# Tuning a nanobody against a prophage protein

An aspartate sits amid the leucine, isoleucine and valine side chains of one strand in the target, a prophage protein. Every structure and binding outcome described here is a computed prediction, not a laboratory measurement.

Target sequence: MKDLTLKFADRADFSAFMESIGYYDDESMQGDILIDVIGNVYKETGELTEDGEPVCVKEDGYFVNVRIINDAKKSSIFDKYAIVVEHQLRGWM

Starting nanobody: EVQLVESGGGLVQAGESLRLSCAASGSTGIINLMGWYRQPPGKQREGVAAIYYNGSTDYAESVKGRFAISKANAKNTVYLQMNSLRPEDTAVYYCKVNRGDWNYWGQGTQVTVSS

Structure prediction before any mutation:
Amino acid sequence: MKDLTLKFADRADFSAFMESIGYYDDESMQGDILIDVIGNVYKETGELTEDGEPVCVKEDGYFVNVRIINDAKKSSIFDKYAIVVEHQLRGWM
Amino acid sequence: EVQLVESGGGLVQAGESLRLSCAASGSTGIINLMGWYRQPPGKQREGVAAIYYNGSTDYAESVKGRFAISKANAKNTVYLQMNSLRPEDTAVYYCKVNRGDWNYWGQGTQVTVSS
Repeated sequence: MKDLTLKFADRADFSAFMESIGYYDDESMQGDILIDVIGNVYKETGELTEDGEPVCVKEDGYFVNVRIINDAKKSSIFDKYAIVVEHQLRGWM
Repeated sequence: EVQLVESGGGLVQAGESLRLSCAASGSTGIINLMGWYRQPPGKQREGVAAIYYNGSTDYAESVKGRFAISKANAKNTVYLQMNSLRPEDTAVYYCKVNRGDWNYWGQGTQVTVSS
């Protein structure tokens, strides 16, 4: 089992990729590659306003977590989009 | 086309439990993931727990050991059992369903934990 974080340019880029690999037409692939669409991600800059509120910016990209079950060699189809993160993006900044 | 009906929120005292439900209707395709997010007062929405198509689960570190996510596939329903609740768990809890390349969100249910 292997977890990856993917970064696409936008939703349409993600949709086109998933269609190109035939994901929705292949039940075996659907069982082996689990999808969690994160979408847009916001990150605190570390700065505060004068009122003490965190300053946040939107990260570029459209983010998707995948979990690959029982076949690590399928992970190579994601190599173009895979990024390194310290922890999974679960809507926490 | 996916409709979500959330229930189970409310006001409780610290140490008590609540169980949230979210039923998805109108879905005819594969639901990749069902999950729960929450938005504490004055904060951004954050992930709480998720259950994947195959039944595997993930949790935010702050809720591990206290919260349990589960699903009933025949009903397209996800549950969040919240035990040992703390005041910091106070938030609007949102159901998320990911079908295809779309996320669908519930309307939110308020959970308030008083000390």

That aspartate, target Asp36, forms a salt bridge with binder Lys96. Numbering runs sequentially along each chain, not by antibody convention. Each step makes swaps in the parent sequence, the best nanobody so far.

## p.Asp101Ser

Problem: CDR3 Asp101 touches target Phe14 and hydrogen-bonds to Arg11 and Ser15. What does serine do?

Solution: It is predicted to weaken binding greatly. No reliable pose emerges, so a missing acidic charge is only a possible cause.

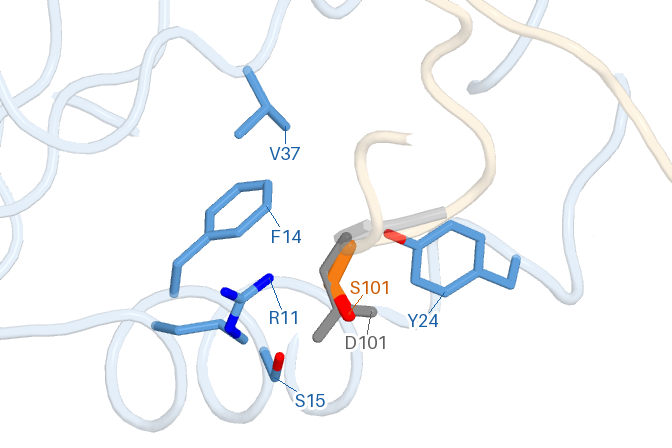
p.Asp101Ser overlaid on the parent pose, with the old side chain gray, the new orange, and target Arg11, Phe14 and Ser15 blue. Each close-up shows one of several predicted models, with close polar atoms joined by dashes; some don't hold up in repeat predictions, and the text doesn't count them.

## p.Ser56Arg

Problem: CDR2 Ser56 grazes target Leu34 and Arg67. How does arginine fare?

Solution: The variant is predicted to bind worse. Its placement is uncertain, but target Arg67 may repel the added charge.

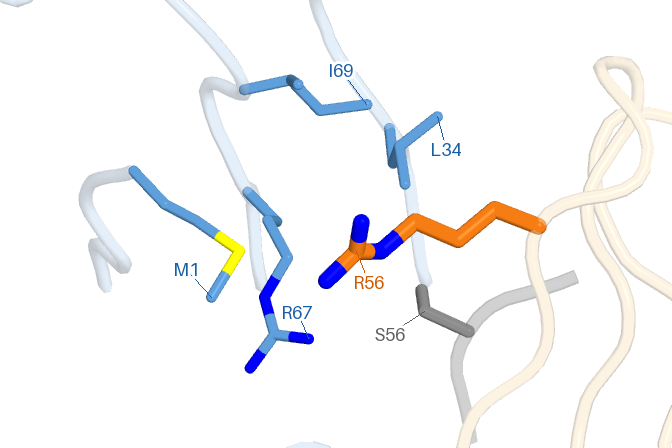
p.Ser56Arg near target Leu34 and Arg67.

## p.Ile30His, p.Leu33Phe, p.Asn54Asp

Problem: CDR1 Ile30 and Leu33 and CDR2 Asn54 touch target Gln30, Asp36 and Leu34, respectively. What follows these swaps?

Solution: A much weaker binder is expected. Without a dependable structure, the cause stays open.

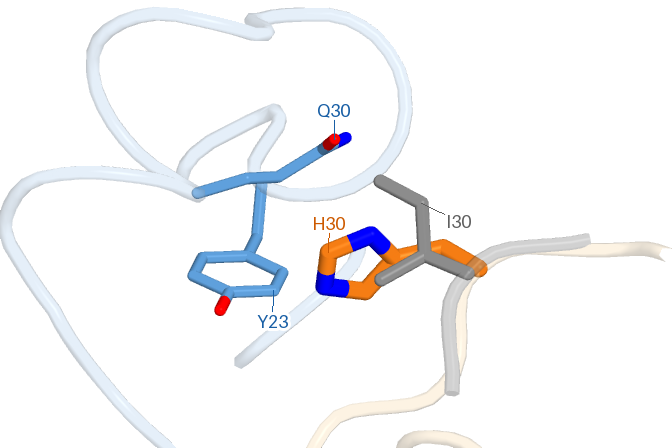
p.Ile30His overlaid near target Tyr23 and Gln30.

## p.Gly100Glu

Problem: CDR3 Gly100 scarcely reaches target Tyr24 and Val37. What does adding a side chain do?

Solution: It is predicted to improve binding and enters the parent sequence. Glu100 and binder Ile30 now rest against target Tyr24, while binder Asp101 gains a salt bridge with target Arg11. Reaching the aromatic ring probably helps seat the loop.

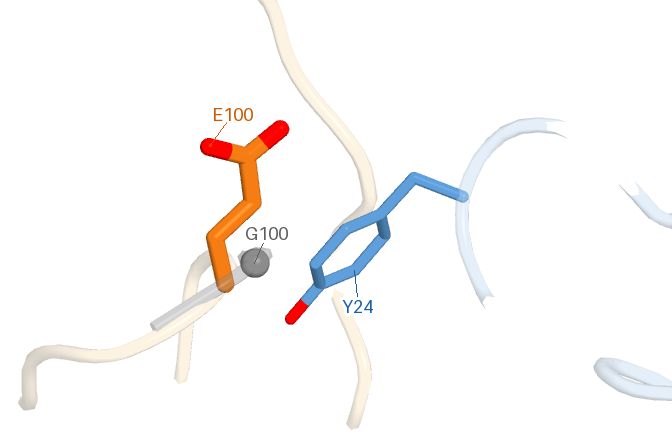
p.Gly100Glu beside target Tyr24.

## p.Leu33Ile, p.Tyr52Ile, p.Asp101Asn

Problem: Binder Leu33 touches target Asp36, CDR2 Tyr52 touches target Leu34, and binder Asp101 pairs with target Arg11. What if all three change?

Solution: This step is predicted to impair binding severely. No pose is trustworthy, though neutral asparagine cannot keep the salt bridge, which may contribute.

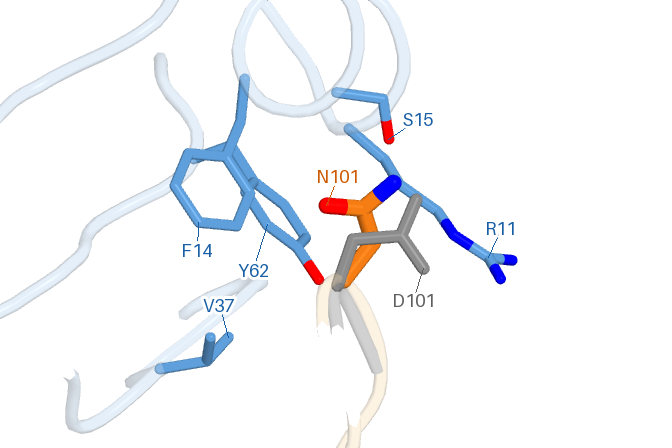
p.Asp101Asn overlaid near target Arg11, Ser15 and Tyr62.

## p.Ile30Val, p.Asp101Ser

Problem: Binder Ile30 touches target Tyr24 and Gln30; binder Asp101 meets target Arg11, Phe14, Ser15 and Tyr62. How do smaller residues fare?

Solution: The variant is expected to be a stronger binder and becomes the parent sequence. Val30 keeps both contacts, and Ser101 hydrogen-bonds to target Arg11. Serine's effect apparently depends on context, since binder Glu100 and Val30 are absent in the first step.

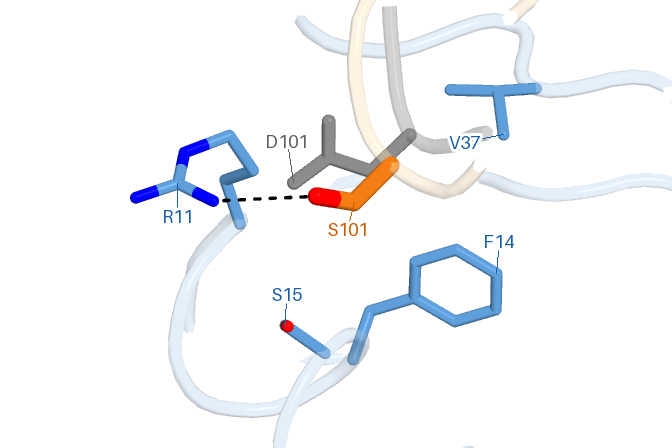
p.Asp101Ser beside target Arg11, Phe14 and Ser15.

## p.Asn54Asp, p.Asn98Ser, p.Glu100Asp

Problem: Binder Asn54 and Glu100 touch target Leu34 and Tyr24, respectively; CDR3 Asn98 hydrogen-bonds to target Val37's backbone. What do these swaps bring?

Solution: The design is predicted to bind far worse, with no settled pose. The shorter CDR3 side chains might not reach their partners.

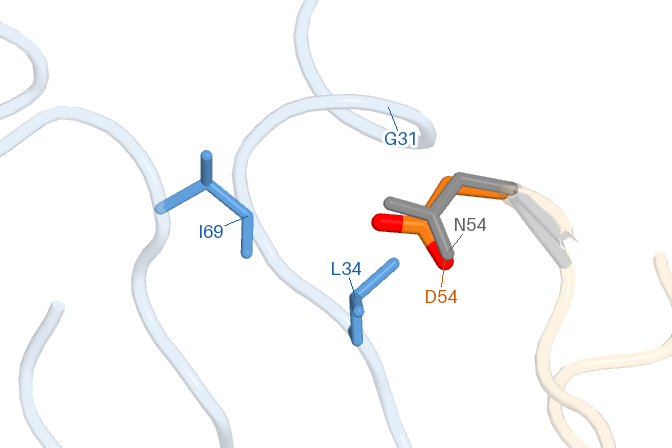
p.Asn54Asp overlaid near target Gly31 and Leu34.

## p.Asn32Thr, p.Asp58Asn, p.Ser101Tyr

Problem: CDR1 Asn32 touches target Ile35, CDR2 Asp58 pairs with target Arg67, and binder Ser101 hydrogen-bonds to target Arg11. What is the net effect?

Solution: The swaps are predicted to weaken binding sharply. Tyr101 reaches target Met18, Glu19 and Tyr24, and Thr32 bonds to target Ile35's backbone. However, Asn58 loses the salt bridge and Tyr101 the Arg11 hydrogen bond, perhaps outweighing those gains.

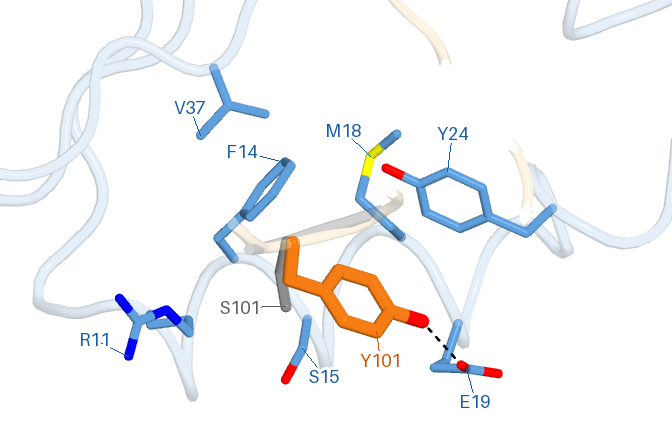
p.Ser101Tyr among target Arg11, Met18, Glu19 and Tyr24.

## p.Tyr52Arg, p.Tyr53Met, p.Asp58Ala

Problem: CDR2 Tyr52, Tyr53 and Asp58 engage target Leu34, Gln30 and Arg67, respectively. How does the rewritten loop fare?

Solution: It is expected to make a far weaker binder. The geometry is unresolved, but removing an acid and adding a base near target Arg67 is plausibly unfavorable.

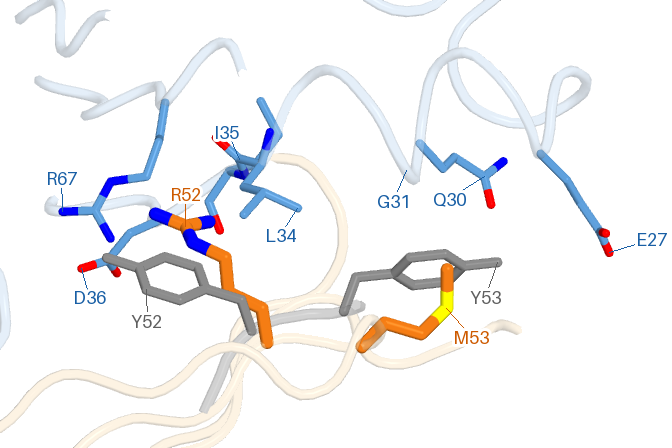
p.Tyr52Arg and p.Tyr53Met overlaid near target Gln30, Leu34 and Arg67.

## p.Asn32Thr, p.Asn98Val, p.Ser101Glu

Problem: Binder Asn32 touches target Ile35, while binder Asn98 and Ser101 hydrogen-bond to target Val37 and Arg11, respectively. What happens here?

Solution: The trio is predicted to strengthen binding and joins the parent sequence. Thr32 adds a hydrogen bond to target Ile35's backbone, Val98 keeps only packing against target Val37, and Glu101 lies along target Arg11, Phe14 and Ser15. Branched side chains may suit the largely nonpolar strand, though no swap is isolated.

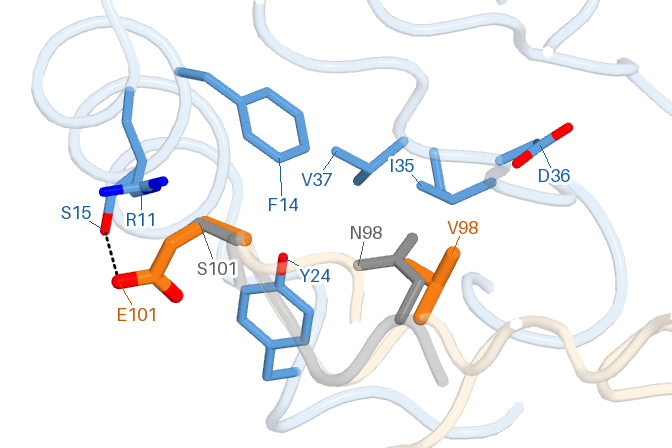
p.Ser101Glu and p.Asn98Val beside target Arg11, Phe14 and Val37.

## p.Glu100Pro

Problem: Binder Glu100 rests on target Tyr24. What does proline do?

Solution: It is predicted to impair binding greatly. Pro100 touches target Tyr23 and Tyr24, but the nanobody shifts, parting binder Val30 from target Tyr24 and binder Tyr53 from target Gln30. Proline's constrained backbone probably reshapes CDR3.

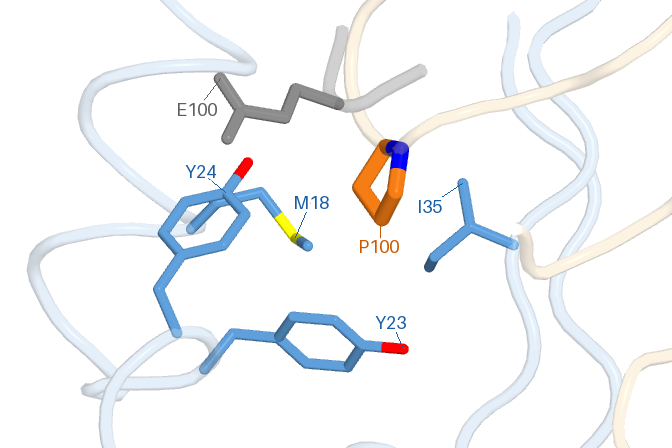
p.Glu100Pro beside target Tyr23 and Tyr24.

## p.Leu33Gln, p.Tyr52Thr

Problem: Binder Leu33 and Tyr52 lean on target Asp36 and Leu34, respectively. How do these polar replacements fare?

Solution: The variant is predicted to bind much worse. Gln33 bonds to target Ile35's backbone and Thr52 touches target Gly31. The pose moves, costing binder Val30 its packing and binder Thr32 its hydrogen bond, likely a poor trade.

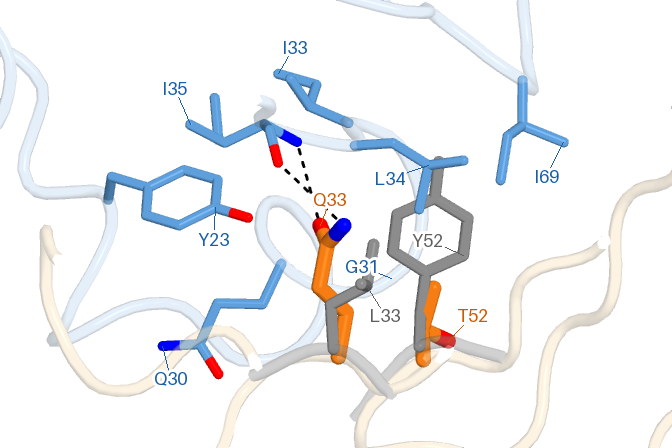
p.Tyr52Thr and p.Leu33Gln near target Gly31, Leu34 and Ile35, with the parent overlaid on the new pose.

## p.Glu101Leu, p.Asn103Thr

Problem: Binder Glu101 lines target Arg11, Phe14 and Ser15; CDR3 Asn103 hydrogen-bonds to the target backbone at Val37 and Ile38. What follows?

Solution: A far weaker binder is expected. Leu101 keeps its predecessor's contacts, but Thr103 misses target Ile38, and binder Lys96 loses its bond to target Val37. Looser strand bonding may be responsible, as may the lost charge.

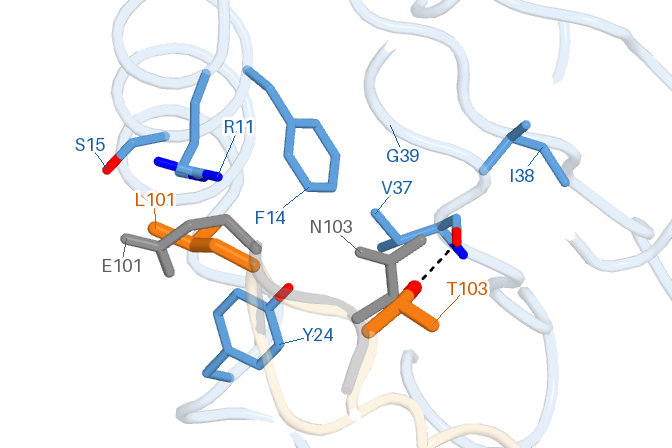
p.Glu101Leu and p.Asn103Thr near target Arg11, Val37 and Ile38.

## p.Thr32Asn, p.Leu33Phe, p.Tyr52Gln

Problem: Binder Thr32, Leu33 and Tyr52 meet target Ile35, Asp36 and Leu34, respectively. What does changing them together do?

Solution: It is predicted to weaken binding substantially. No credible pose is available to explain why.

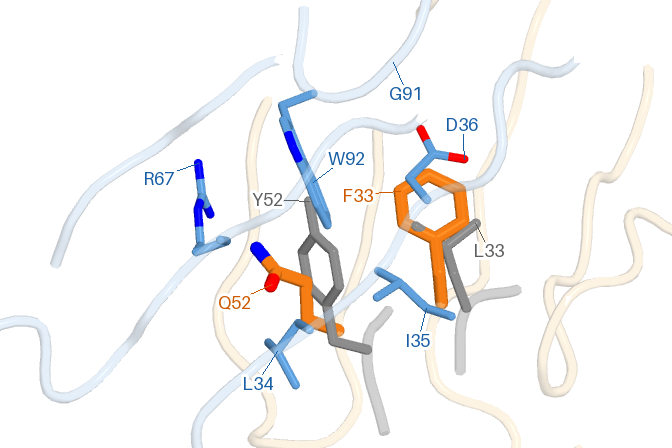
p.Tyr52Gln and p.Leu33Phe near target Leu34, Ile35 and Asp36.

## p.Leu33Phe, p.Tyr52Gln, p.Tyr53Gly

Problem: Binder Leu33 and Tyr52 touch target Asp36 and Leu34, and binder Tyr53 hydrogen-bonds to target Gln30. What if these change while binder Thr32 stays?

Solution: The design is predicted to bind worse. Phe33 and Gln52 keep those partners, and Gln52 adds target Trp92. Gly53 makes no lasting contact and binder Lys96 nears the like-charged target Arg90, both possible costs.

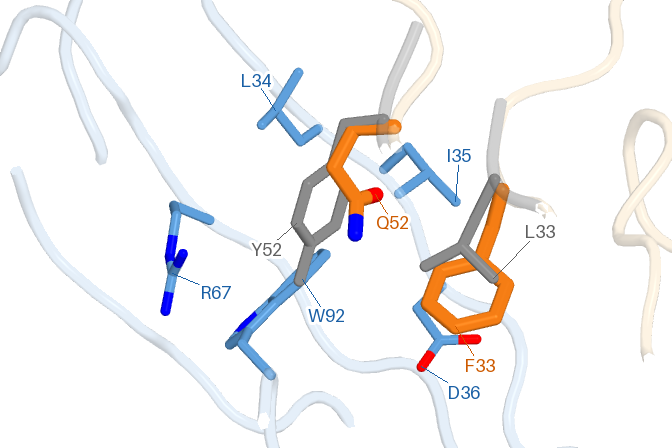
p.Tyr52Gln and p.Leu33Phe beside target Leu34, Asp36 and Trp92.

## p.Val98Asp

Problem: Binder Val98 sits against target Val37. How does aspartate compare?

Solution: It is predicted to impair binding severely. Asp98 bonds to target Val37's backbone but lies close to target Asp36, and binder Thr32 loses its hydrogen bond. Repulsion between the acids is the likely cause.

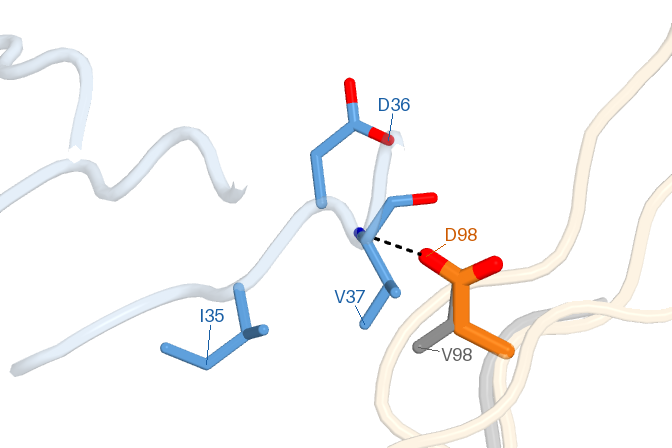
p.Val98Asp beside target Ile35, Asp36 and Val37.

## p.Lys96His, p.Glu101Leu

Problem: CDR3 Lys96 pairs with target Asp36 and bonds to target Val37's backbone; binder Glu101 lines target Arg11, Phe14 and Ser15. What results?

Solution: The variant is expected to be a much weaker binder. Its pose is uncertain, but histidine, shorter and mostly neutral, probably cannot preserve the salt bridge. Leu101 may also contribute.

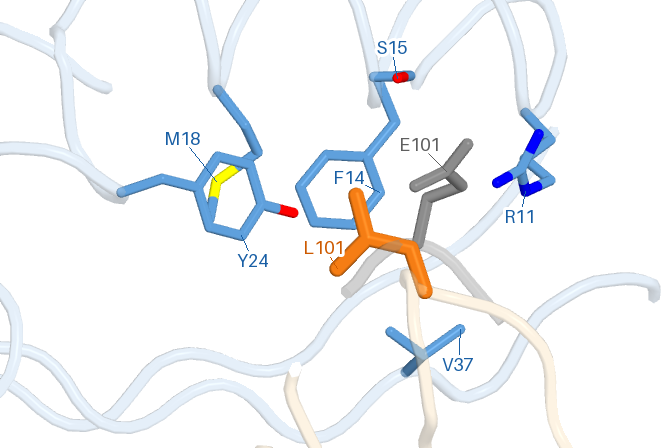
p.Glu101Leu near target Arg11, Phe14 and Ser15.

## What this target wants from a binder

The overall best design carries p.Ile30Val, p.Asn32Thr, p.Asn98Val, p.Gly100Glu and p.Asp101Glu. It is predicted to bind far better than the starting nanobody, through a confidently modelled interface.

Final sequence: EVQLVESGGGLVQAGESLRLSCAASGSTGVITLMGWYRQPPGKQREGVAAIYYNGSTDYAESVKGRFAISKANAKNTVYLQMNSLRPEDTAVYYCKVVREEWNYWGQGTQVTVSS

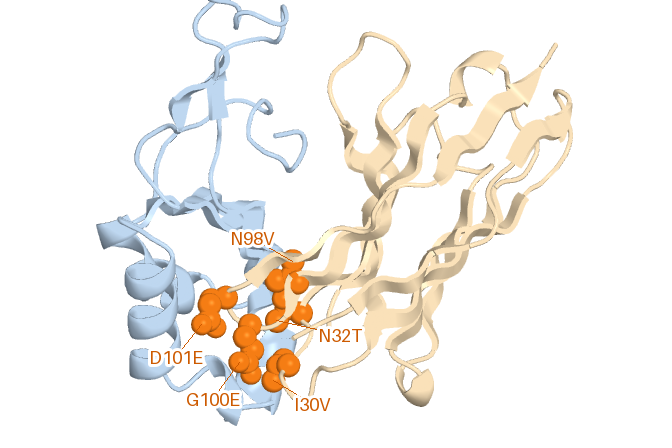
The final complex, with the target pale blue, the binder pale orange and side chains that differ from the start as orange spheres.

Along the target strand, the predictions favor a positive binder Lys96 opposite target Asp36, hydrogen bonds to the target backbone from binder Thr32 and Asn103, and nonpolar packing from binder Leu33 and Val98. In CDR2, they favor keeping Tyr52 on target Leu34, Tyr53 on target Gln30 and acidic Asp58 beside target Arg67, though that evidence comes from combined swaps.

Against the target helices, they favor compact binder Val30 and long, flexible Glu100 at target Tyr24, with binder Glu101 beside target Arg11. Serine at binder position 101 appears workable only in some contexts.

The predictions argue against binder Asp98, Arg56 and Pro100, and against gaining new contacts at the expense of existing salt bridges and backbone hydrogen bonds.